# Mutations in a minibinder against a Paenibacillaceae DUF4275 protein

The site on this target, a DUF4275 family protein from Paenibacillaceae, mixes acidic side chains with histidines, a tyrosine and exposed loop backbone. A binder must cover these polar groups while replacing the hydrogen bonds they make with water. All structures and binding outcomes described here are computed, not measured.

Target sequence: MESLSVRLEIEELIKEFSINRKEMFEVRKDQWKTILDHIEKHFLHKTHYTQDLHWGWNRLQEPYYALRFIEQPYKSIKEIIKDEFIWFIAEDHNDKMWVYEGEKNIIFDKIIPELYHLDEYFLVSKKYEWLVCEDHHEIVHFSGEGIIHQAKKFELENESKIIK

Starting 78-residue minibinder: GVEELRELLKKIMESEEFKRFAEELGLSEEEVEARFEEILKVYEKYGTPRLVYFVGDPRTYKRILRFIEYFERRQERQ

Co-folded model of the target and the binder:
């Protein structure tokens, strides 16, 4: 447990900011495999043998889109995602995935900015309609027609924030 | 500017929190100094430290840059 630094940071931030369970919580471990399986089924091409999200941005089903941002991506992703509550899946050491549900504003204002151990992560519609992933190269991947439309709208309206 | 970033990086090098983070990343003090110098060079040349990702080892630089922004945010709250 103490060897999994991203999860520890998230739990410490929840305590520090007095984030209550209605705002954000770690999904029960017996439920997260179902969530991860649904994500893989809706958004990823199947491989030989895998049911995890590791390097999932490399296997997105169409349609997909990608952007790079001048600043840390979370600042722009917050404006692109419209959902109030989302799945937040944080990658830790050894490709471990931690599954959280939370309010968008809590995740983007209080969690992601403070998580310096965070490398790759996924943000997913609770209805599995869209997926957003930041990879370890800081490329942001979008999957799902609705979120791609919002990403392209953001790009057109904020050209100075985008790296071409 | 560059001198402000340099002063921030000096404070980061001295922090106990960063020292533990660098150890977790497997970086010696010499390796950290080299990466900080590259970040400063990129900032001076291109106006943003975030273009350092194109120099090489983007995963390590991403984590370092995230720590830099985290540290700066914390100082502003102090």
């Amino acid at each position: 447990m103490e060897s999994l630094s991203v999860r520890l940071e998230i739990e410490e931030l929840i305590k520090e900011f007095s984030i209550n369970r209605k705002e954000m919580f770690e999904v029960r471990k017996d439920q997260w495999k179902t969530i991860l399986d649904h994500i893989e089924k809706h958004f990823l091409h199947k491989t030989h043998y895998t049911q995890d999200l590791h390097w999932g941005w490399n296997r997105l089903q169409e349609p997909y889109y990608a952007l790079r941002f001048i600043e840390q991506p979370y600042k722009s992703i917050k404006e692109i995602i419209k959902d109030e509550f989302i799945w937040f899946i944080a990658e830790d050491h050894n490709d471990k995935m931690w599954v959280y549900e939370g309010e968008k504003n809590i995740i983007f204002d209080k969690i992601i900015p403070e998580l310096y151990h965070l490398d790759e992560y996924f943000l997913v519609s609770k209805k599995y309609e869209w997926l957003v992933c930041e990879d370890h190269h800081e490329i942001v991947h979008f999957s799902g027609e609705g979120i791609i439309h919002q990403a392209k709208k953001f790009e057109l309206e904020n050209e100075s924030k985008i790296i071409k | 500017g560059v001198e402000e970033l340099r002063e921030l990086l000096k404070k980061i090098m001295e922090s106990e929190e960063f020292k533990r983070f660098a150890e977790e990343l497997g970086l010696s003090e010499e390796e950290v100094e080299a990466r900080f110098e590259e970040i400063l060079k990129v900032y001076e040349k291109y106006g943003t430290p975030r273009l350092v990702y194109f120099v090489g080892d983007p995963r390590t630089y991403k984590r370092i840059l995230r720590f830099i922004e985290y540290f700066e945010r914390r100082q502003e709250r102090q």

Each trial mutates the incumbent, the best design so far, and is compared with it.

## Trial 1: R63M+F67L

In binder helix 4, Arg63 forms a salt bridge with target Asp119, and Phe67 rests against target Tyr116. R63M+F67L leaves a much weaker predicted binder, with no reliable placement. Loss of the charge pair, the aromatic contact or both may be responsible.

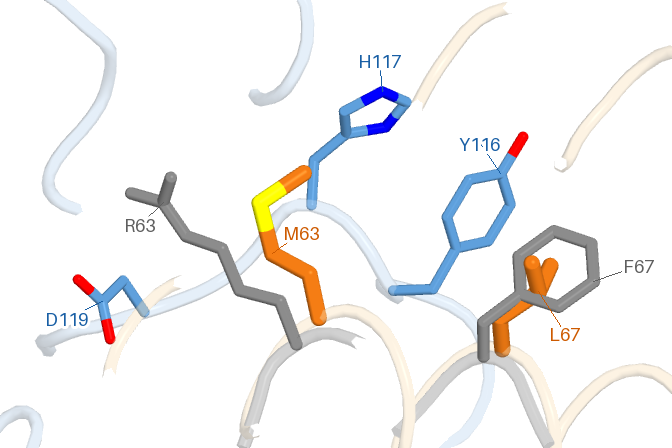
R63M+F67L overlaid on the earlier pose, with old side chains gray, new ones orange, and target Tyr116, His117 and Asp119 blue. Each close-up shows one of several predicted models, with close polar atoms joined by dashes; only those that persist from model to model count as bonds in the text.

## Trial 2: Y53R+F67I

Binder loop residue Tyr53 hydrogen-bonds to target Glu138, while binder Phe67 contacts target Tyr116. When Y53R+F67I is introduced, predicted binding declines sharply. No dependable complex emerges. Both mutations remove rings that may provide useful packing.

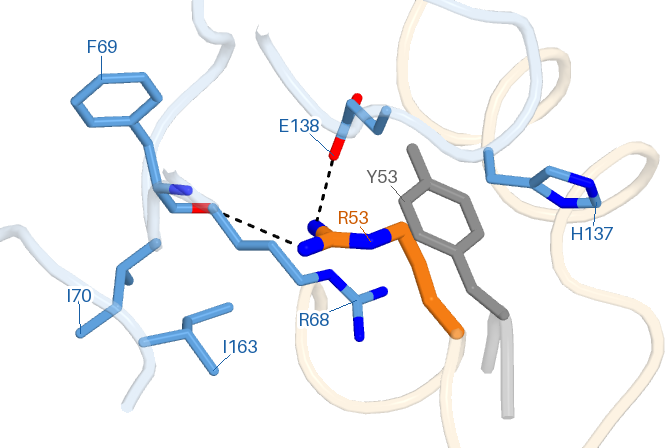
Y53R with target Arg68, His137 and Glu138.

## Trial 3: Y53R+R66W

Binder Tyr53 meets target Glu138; Arg66, in binder helix 4, hydrogen-bonds to target Gln72 and the backbone of Ile112 and Leu115. Y53R+R66W is predicted to be a far worse binder. Its placement is uncertain, but tryptophan probably cannot reproduce arginine's spread of hydrogen bonds.

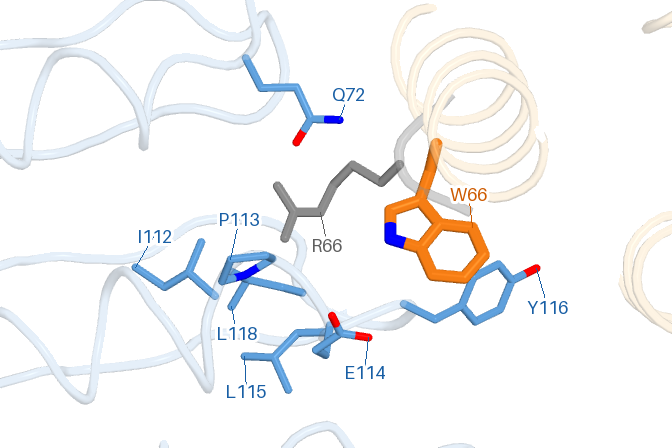
R66W with target Gln72, Ile112, Leu115 and Tyr116.

## Trial 4: K62H+E69Y

In binder helix 4, Lys62 pairs with target Asp119 and Glu134 and bonds to nearby backbone. Binder Glu69 engages target Gln72 and Lys75. K62H+E69Y yields a stronger predicted binder, which becomes the incumbent.

His62 keeps the bond to the target's Asp119 backbone and adds one to Glu138, which binder Tyr53 releases. Tyr69 lies against target Gln72, and binder Thr48 gains a bond to the target's Ile70 backbone. Packing and hydrogen bonding may outweigh the lost salt bridges, although neither mutation can be credited alone.

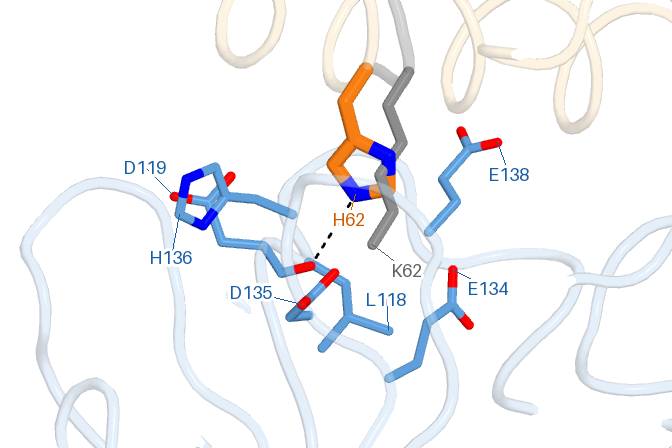
K62H with target Asp119, Glu134, His136 and Glu138.

## Trial 5: T48N+Y70K

Binder loop residue Thr48 holds the target's Ile70 backbone, and Tyr70, in binder helix 4, lies against target Glu114 and Tyr116. With T48N+Y70K in the incumbent, predicted binding falls steeply. The complex is unresolved; a disturbed loop bond or a poorly accommodated lysine could contribute.

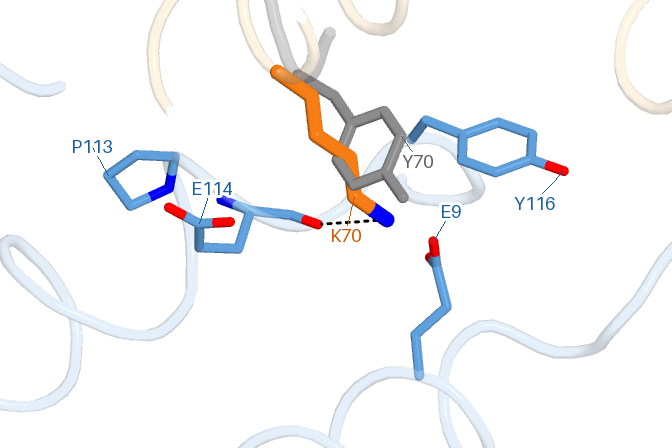
Y70K with target Glu9, Glu114 and Tyr116.

## Trial 6: F67W+R74Y

Binder Phe67 contacts target Tyr116, whereas Arg74, farther along the same helix, only grazes target Glu114. The prediction for F67W+R74Y is a far worse binder. It has no settled position. Tryptophan may be too bulky, though the lost positive charge could also matter.

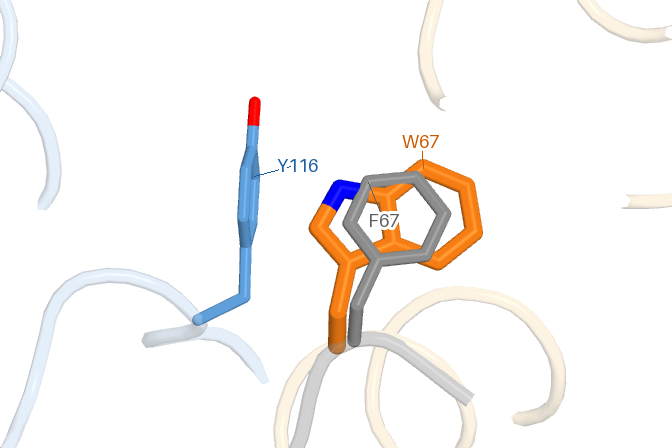
F67W overlaid on the earlier pose beside target Tyr116.

## Trial 7: F21Q+R74Y

Phe21, in binder helix 2, contacts target His93, Tyr116 and His117; binder Arg74 brushes target Glu114. F21Q+R74Y leaves the design much weaker in prediction, without a credible docking arrangement. Glutamine may suit this cluster of rings poorly, but R74Y, shared with the previous trial, could explain both results.

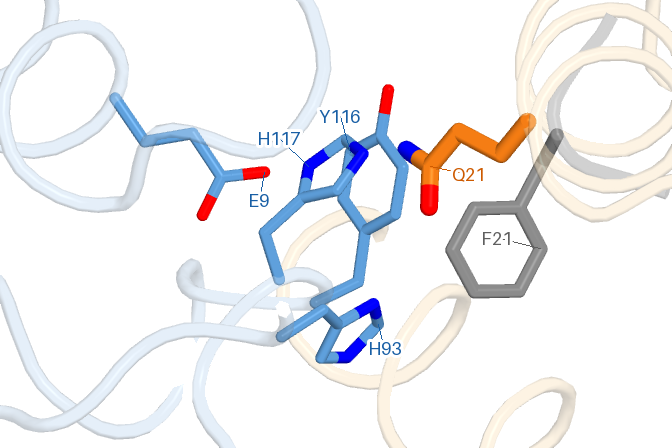
F21Q overlaid on the earlier pose near target His93, Tyr116 and His117.

## Trial 8: F21S+Y70R

Binder Phe21 and Tyr70 both contact target Tyr116. When F21S+Y70R is introduced, modelled binding declines greatly. Ser21 scarcely reaches that tyrosine, and binder Glu17 and Glu24 lose their hydrogen bonds to target Tyr116 and His117. Arg70 keeps its packing partners and pairs with target Glu9, apparently too little compensation.

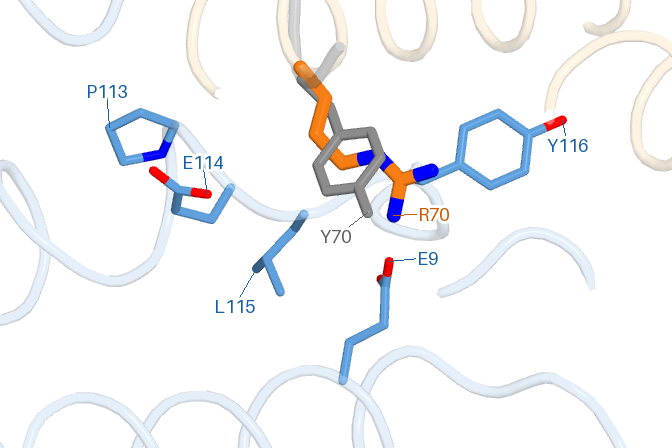
Y70R with target Glu9, Glu114 and Tyr116.

## Trial 9: R66Y+R73N

Binder Arg66 now engages target Glu134 and the Leu118 backbone; its helix neighbor Arg73 engages target Glu114 and the Asp109 backbone. R66Y+R73N is computed to be a far worse binder. No clear binding mode remains, plausibly because both mutations remove positive charges facing acids.

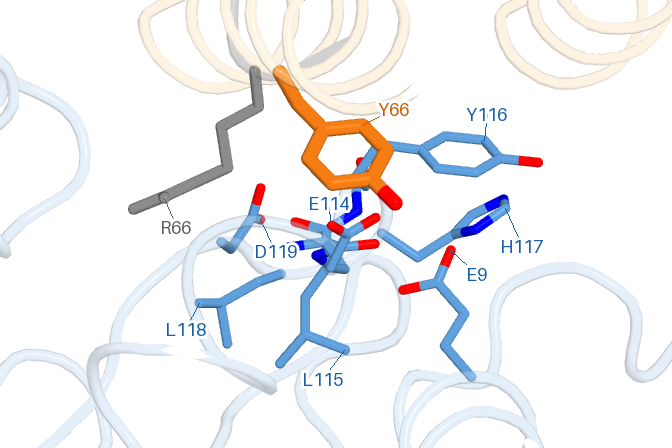
R66Y overlaid on the earlier pose near target Leu115, Tyr116 and Leu118.

## Trial 10: L51Y+R74N

Binder loop residue Leu51 and binder Arg74 make only marginal contact with target Arg68 and Glu114, respectively. L51Y+R74N gives a much weaker predicted binder that cannot be placed reliably. Those slight contacts do not explain so large a loss.

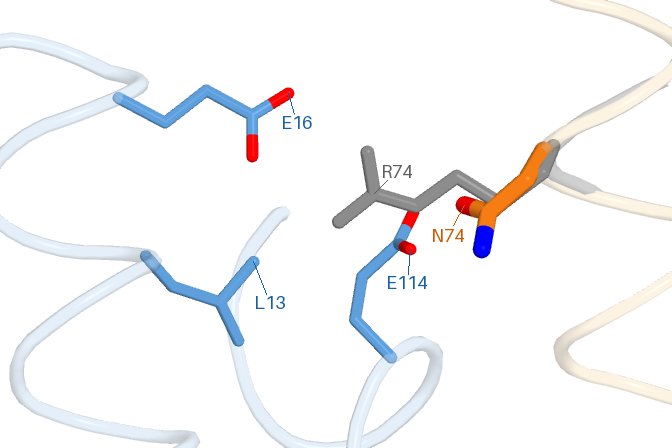
R74N overlaid on the earlier pose near target Leu13, Glu16 and Glu114.

## Trial 11: H62R+Y70K

Binder His62 bonds to target Glu138 and the Asp119 backbone, while binder Tyr70 contacts target Glu114 and Tyr116. When H62R+Y70K enters the incumbent, predicted binding drops sharply. The geometry is uncertain, suggesting that extra positive charge is not sufficient for this acidic surface.

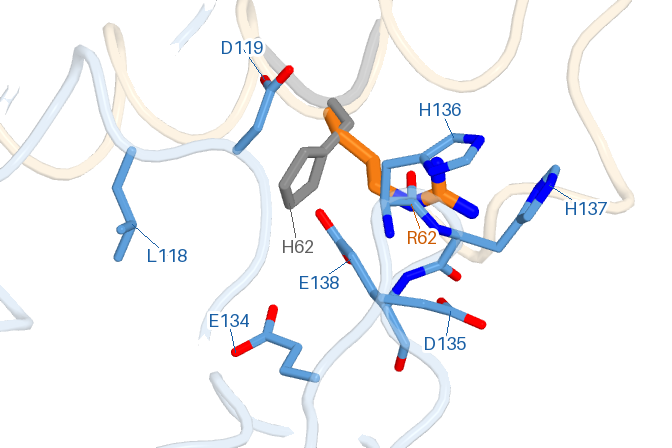
H62R overlaid on the earlier pose near target Asp119, His136 and Glu138.

## Trial 12: H62R

Binder His62, nestled against target His136 and Glu138, changes alone. H62R is predicted to be a far worse binder. The pose shifts, bringing Arg62 to target Leu13, Glu16 and Glu114. Since lysine fits the original site in the starting design, arginine's size or shape is a likelier obstacle than its charge.

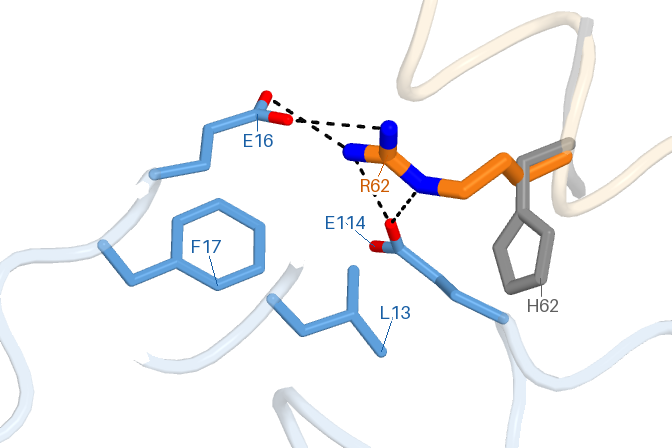
H62R near target Leu13, Glu16 and Glu114, with the old binder overlaid on the new pose.

## Trial 13: R59S+Y70S

In binder helix 4, Arg59 contacts target His136, and Tyr70 contacts target Glu114 and Tyr116. R59S+Y70S leaves an about equally good predicted binder, and the incumbent stays.

Ser59 largely releases target His136, and binder Phe21 loses packing. Ser70, however, keeps its neighbors and bonds to the backbone of target Pro113 and Leu115. These bonds may offset the losses, so a ring at binder position 70 appears dispensable.

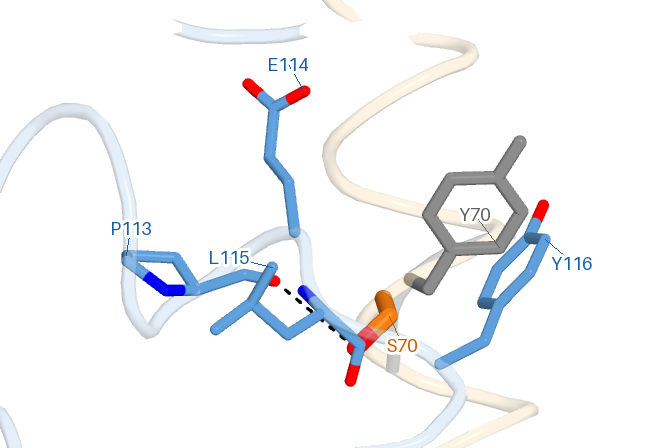
Y70S with target Pro113, Glu114, Leu115 and Tyr116.

## Trial 14: R50Y

Binder loop residue Arg50 forms a salt bridge with target Glu138 and bonds to the backbone of target Phe69, Glu71 and Glu138. When R50Y is introduced, predicted binding improves, and the mutation is carried forward.

Tyr50 lies across target Glu71, Gln72, Pro73 and Glu138, while binder Thr48 gains contact with target Ile163. A ring may cover this proline-containing patch at a lower cost in flexibility and desolvation than arginine.

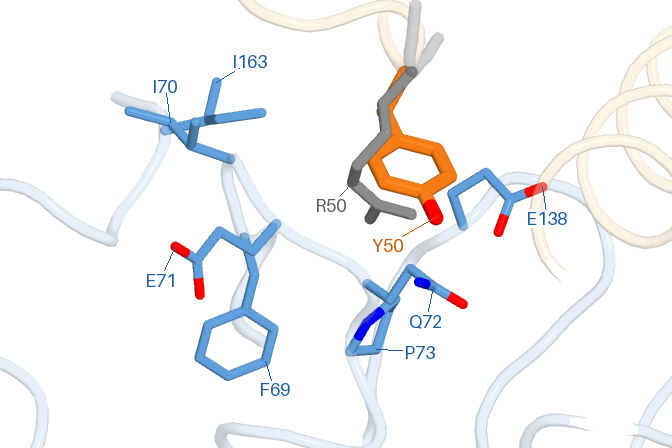
R50Y with target Glu71, Gln72, Pro73 and Glu138.

## Trial 15: F21L+T48Y

Binder Phe21 meets target His93, Tyr116 and His117; binder Thr48 holds target Ile70 and Ile163. The prediction marks F21L+T48Y as a worse binder. Leu21 makes no persistent contact, and Tyr48 only skims target Ile70, losing the backbone bond. Leucine may lack reach and tyrosine may be too large, but their effects are not separated.

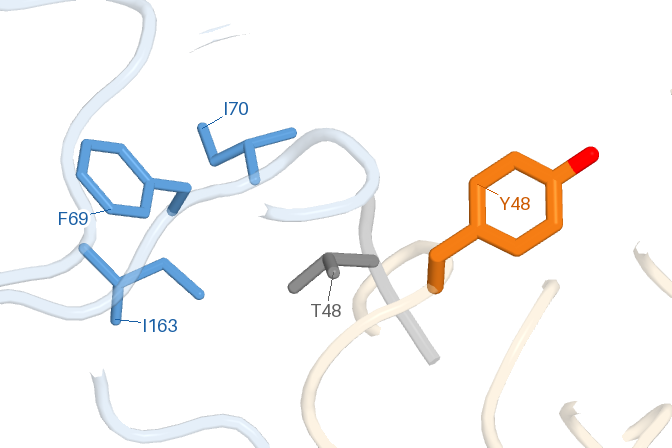
T48Y with target Phe69, Ile70 and Ile163.

## Trial 16: Y70R

Binder Tyr70 still rests against target Glu114 and Tyr116. Y70R alone leaves a much weaker predicted binder with no trustworthy placement. Given the tolerance for serine and the losses in both lysine-containing variants, a long cationic side chain seems to be the problem.

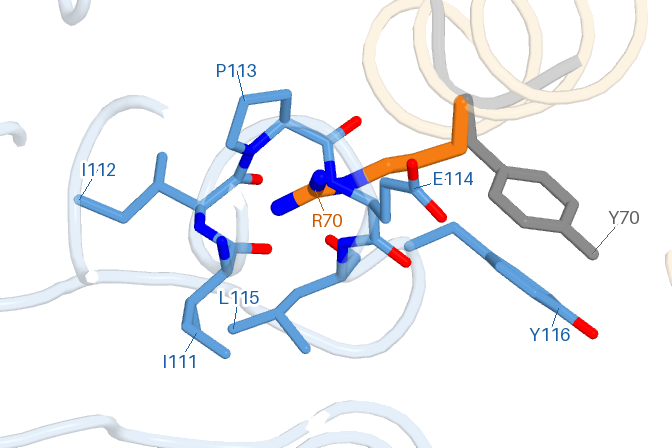
Y70R overlaid on the earlier pose near target Pro113, Glu114 and Tyr116.

## Trial 17: L9I+F54K

Neither Leu9, in binder helix 1, nor binder loop residue Phe54 contacts the target consistently in the incumbent. When L9I+F54K is introduced, modelled binding improves, and both mutations are kept.

The replacements also lack lasting contacts. Binder Glu24 takes over from Glu17 in bonding to target Tyr116, and binder Phe21 releases target His93 and His117. These changes do not clearly explain the gain, which may be indirect.

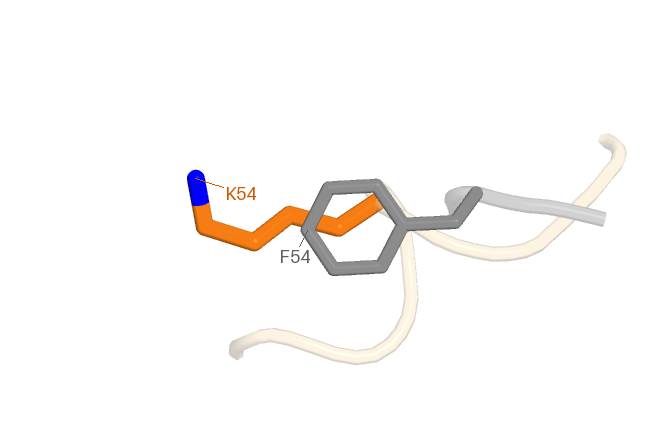
F54K, with no target residue close enough to be drawn.

## Trial 18: H62R

Binder His62 now sits against target Asp119, His136 and Glu138, with its hydrogen bonds intact. H62R is again predicted to be a far worse binder. No convincing complex forms, consistent with arginine fitting poorly in this background too.

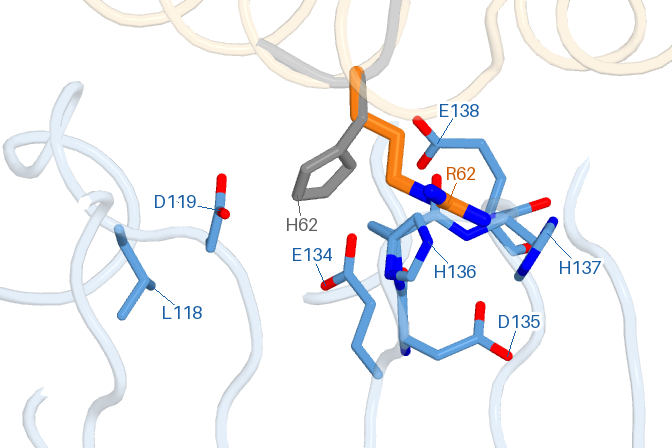
H62R overlaid on the earlier pose near target Asp119, His136 and Glu138.

## Final design: L9I+R50Y+F54K+K62H+E69Y

The best design comes from trial 17. It has a confidently modelled interface and is predicted to bind far better than the start.

Final sequence: GVEELRELIKKIMESEEFKRFAEELGLSEEEVEARFEEILKVYEKYGTPYLVYKVGDPRTYHRILRFIYYFERRQERQ

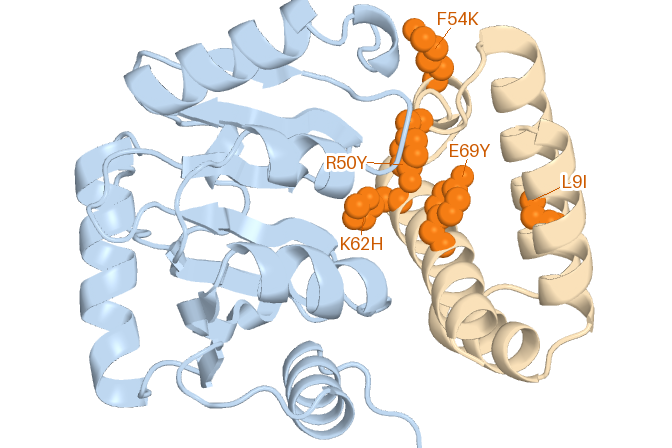
The final complex, with the target pale blue, the binder pale orange and the mutated side chains as orange spheres.

## What the target favors

The predictions favor an interface carried mainly by binder helix 4. Its Arg59 and Arg63 face target Asp119, its Arg66 bonds to target backbone, and its Arg73, Arg74 and Arg77 surround target Glu114. None of these arginines is tested alone, and Arg59 appears replaceable alongside Y70S. Binder His62 and Tyr69 are favored as a pair, supplying compact hydrogen bonding and aromatic packing.

In the binder loop, the predictions favor tyrosine over arginine at position 50 and are consistent with keeping a small hydrogen-bonding threonine at 48. Around target Tyr116, they support retaining binder Phe21 and Phe67, on the evidence of paired mutations, with tyrosine or possibly serine at binder position 70.

The clearest things to avoid in the binder are arginine at 62 and long cationic side chains at 70. Despite the site's acidity, predicted binding appears to depend more on local fit than on added positive charge.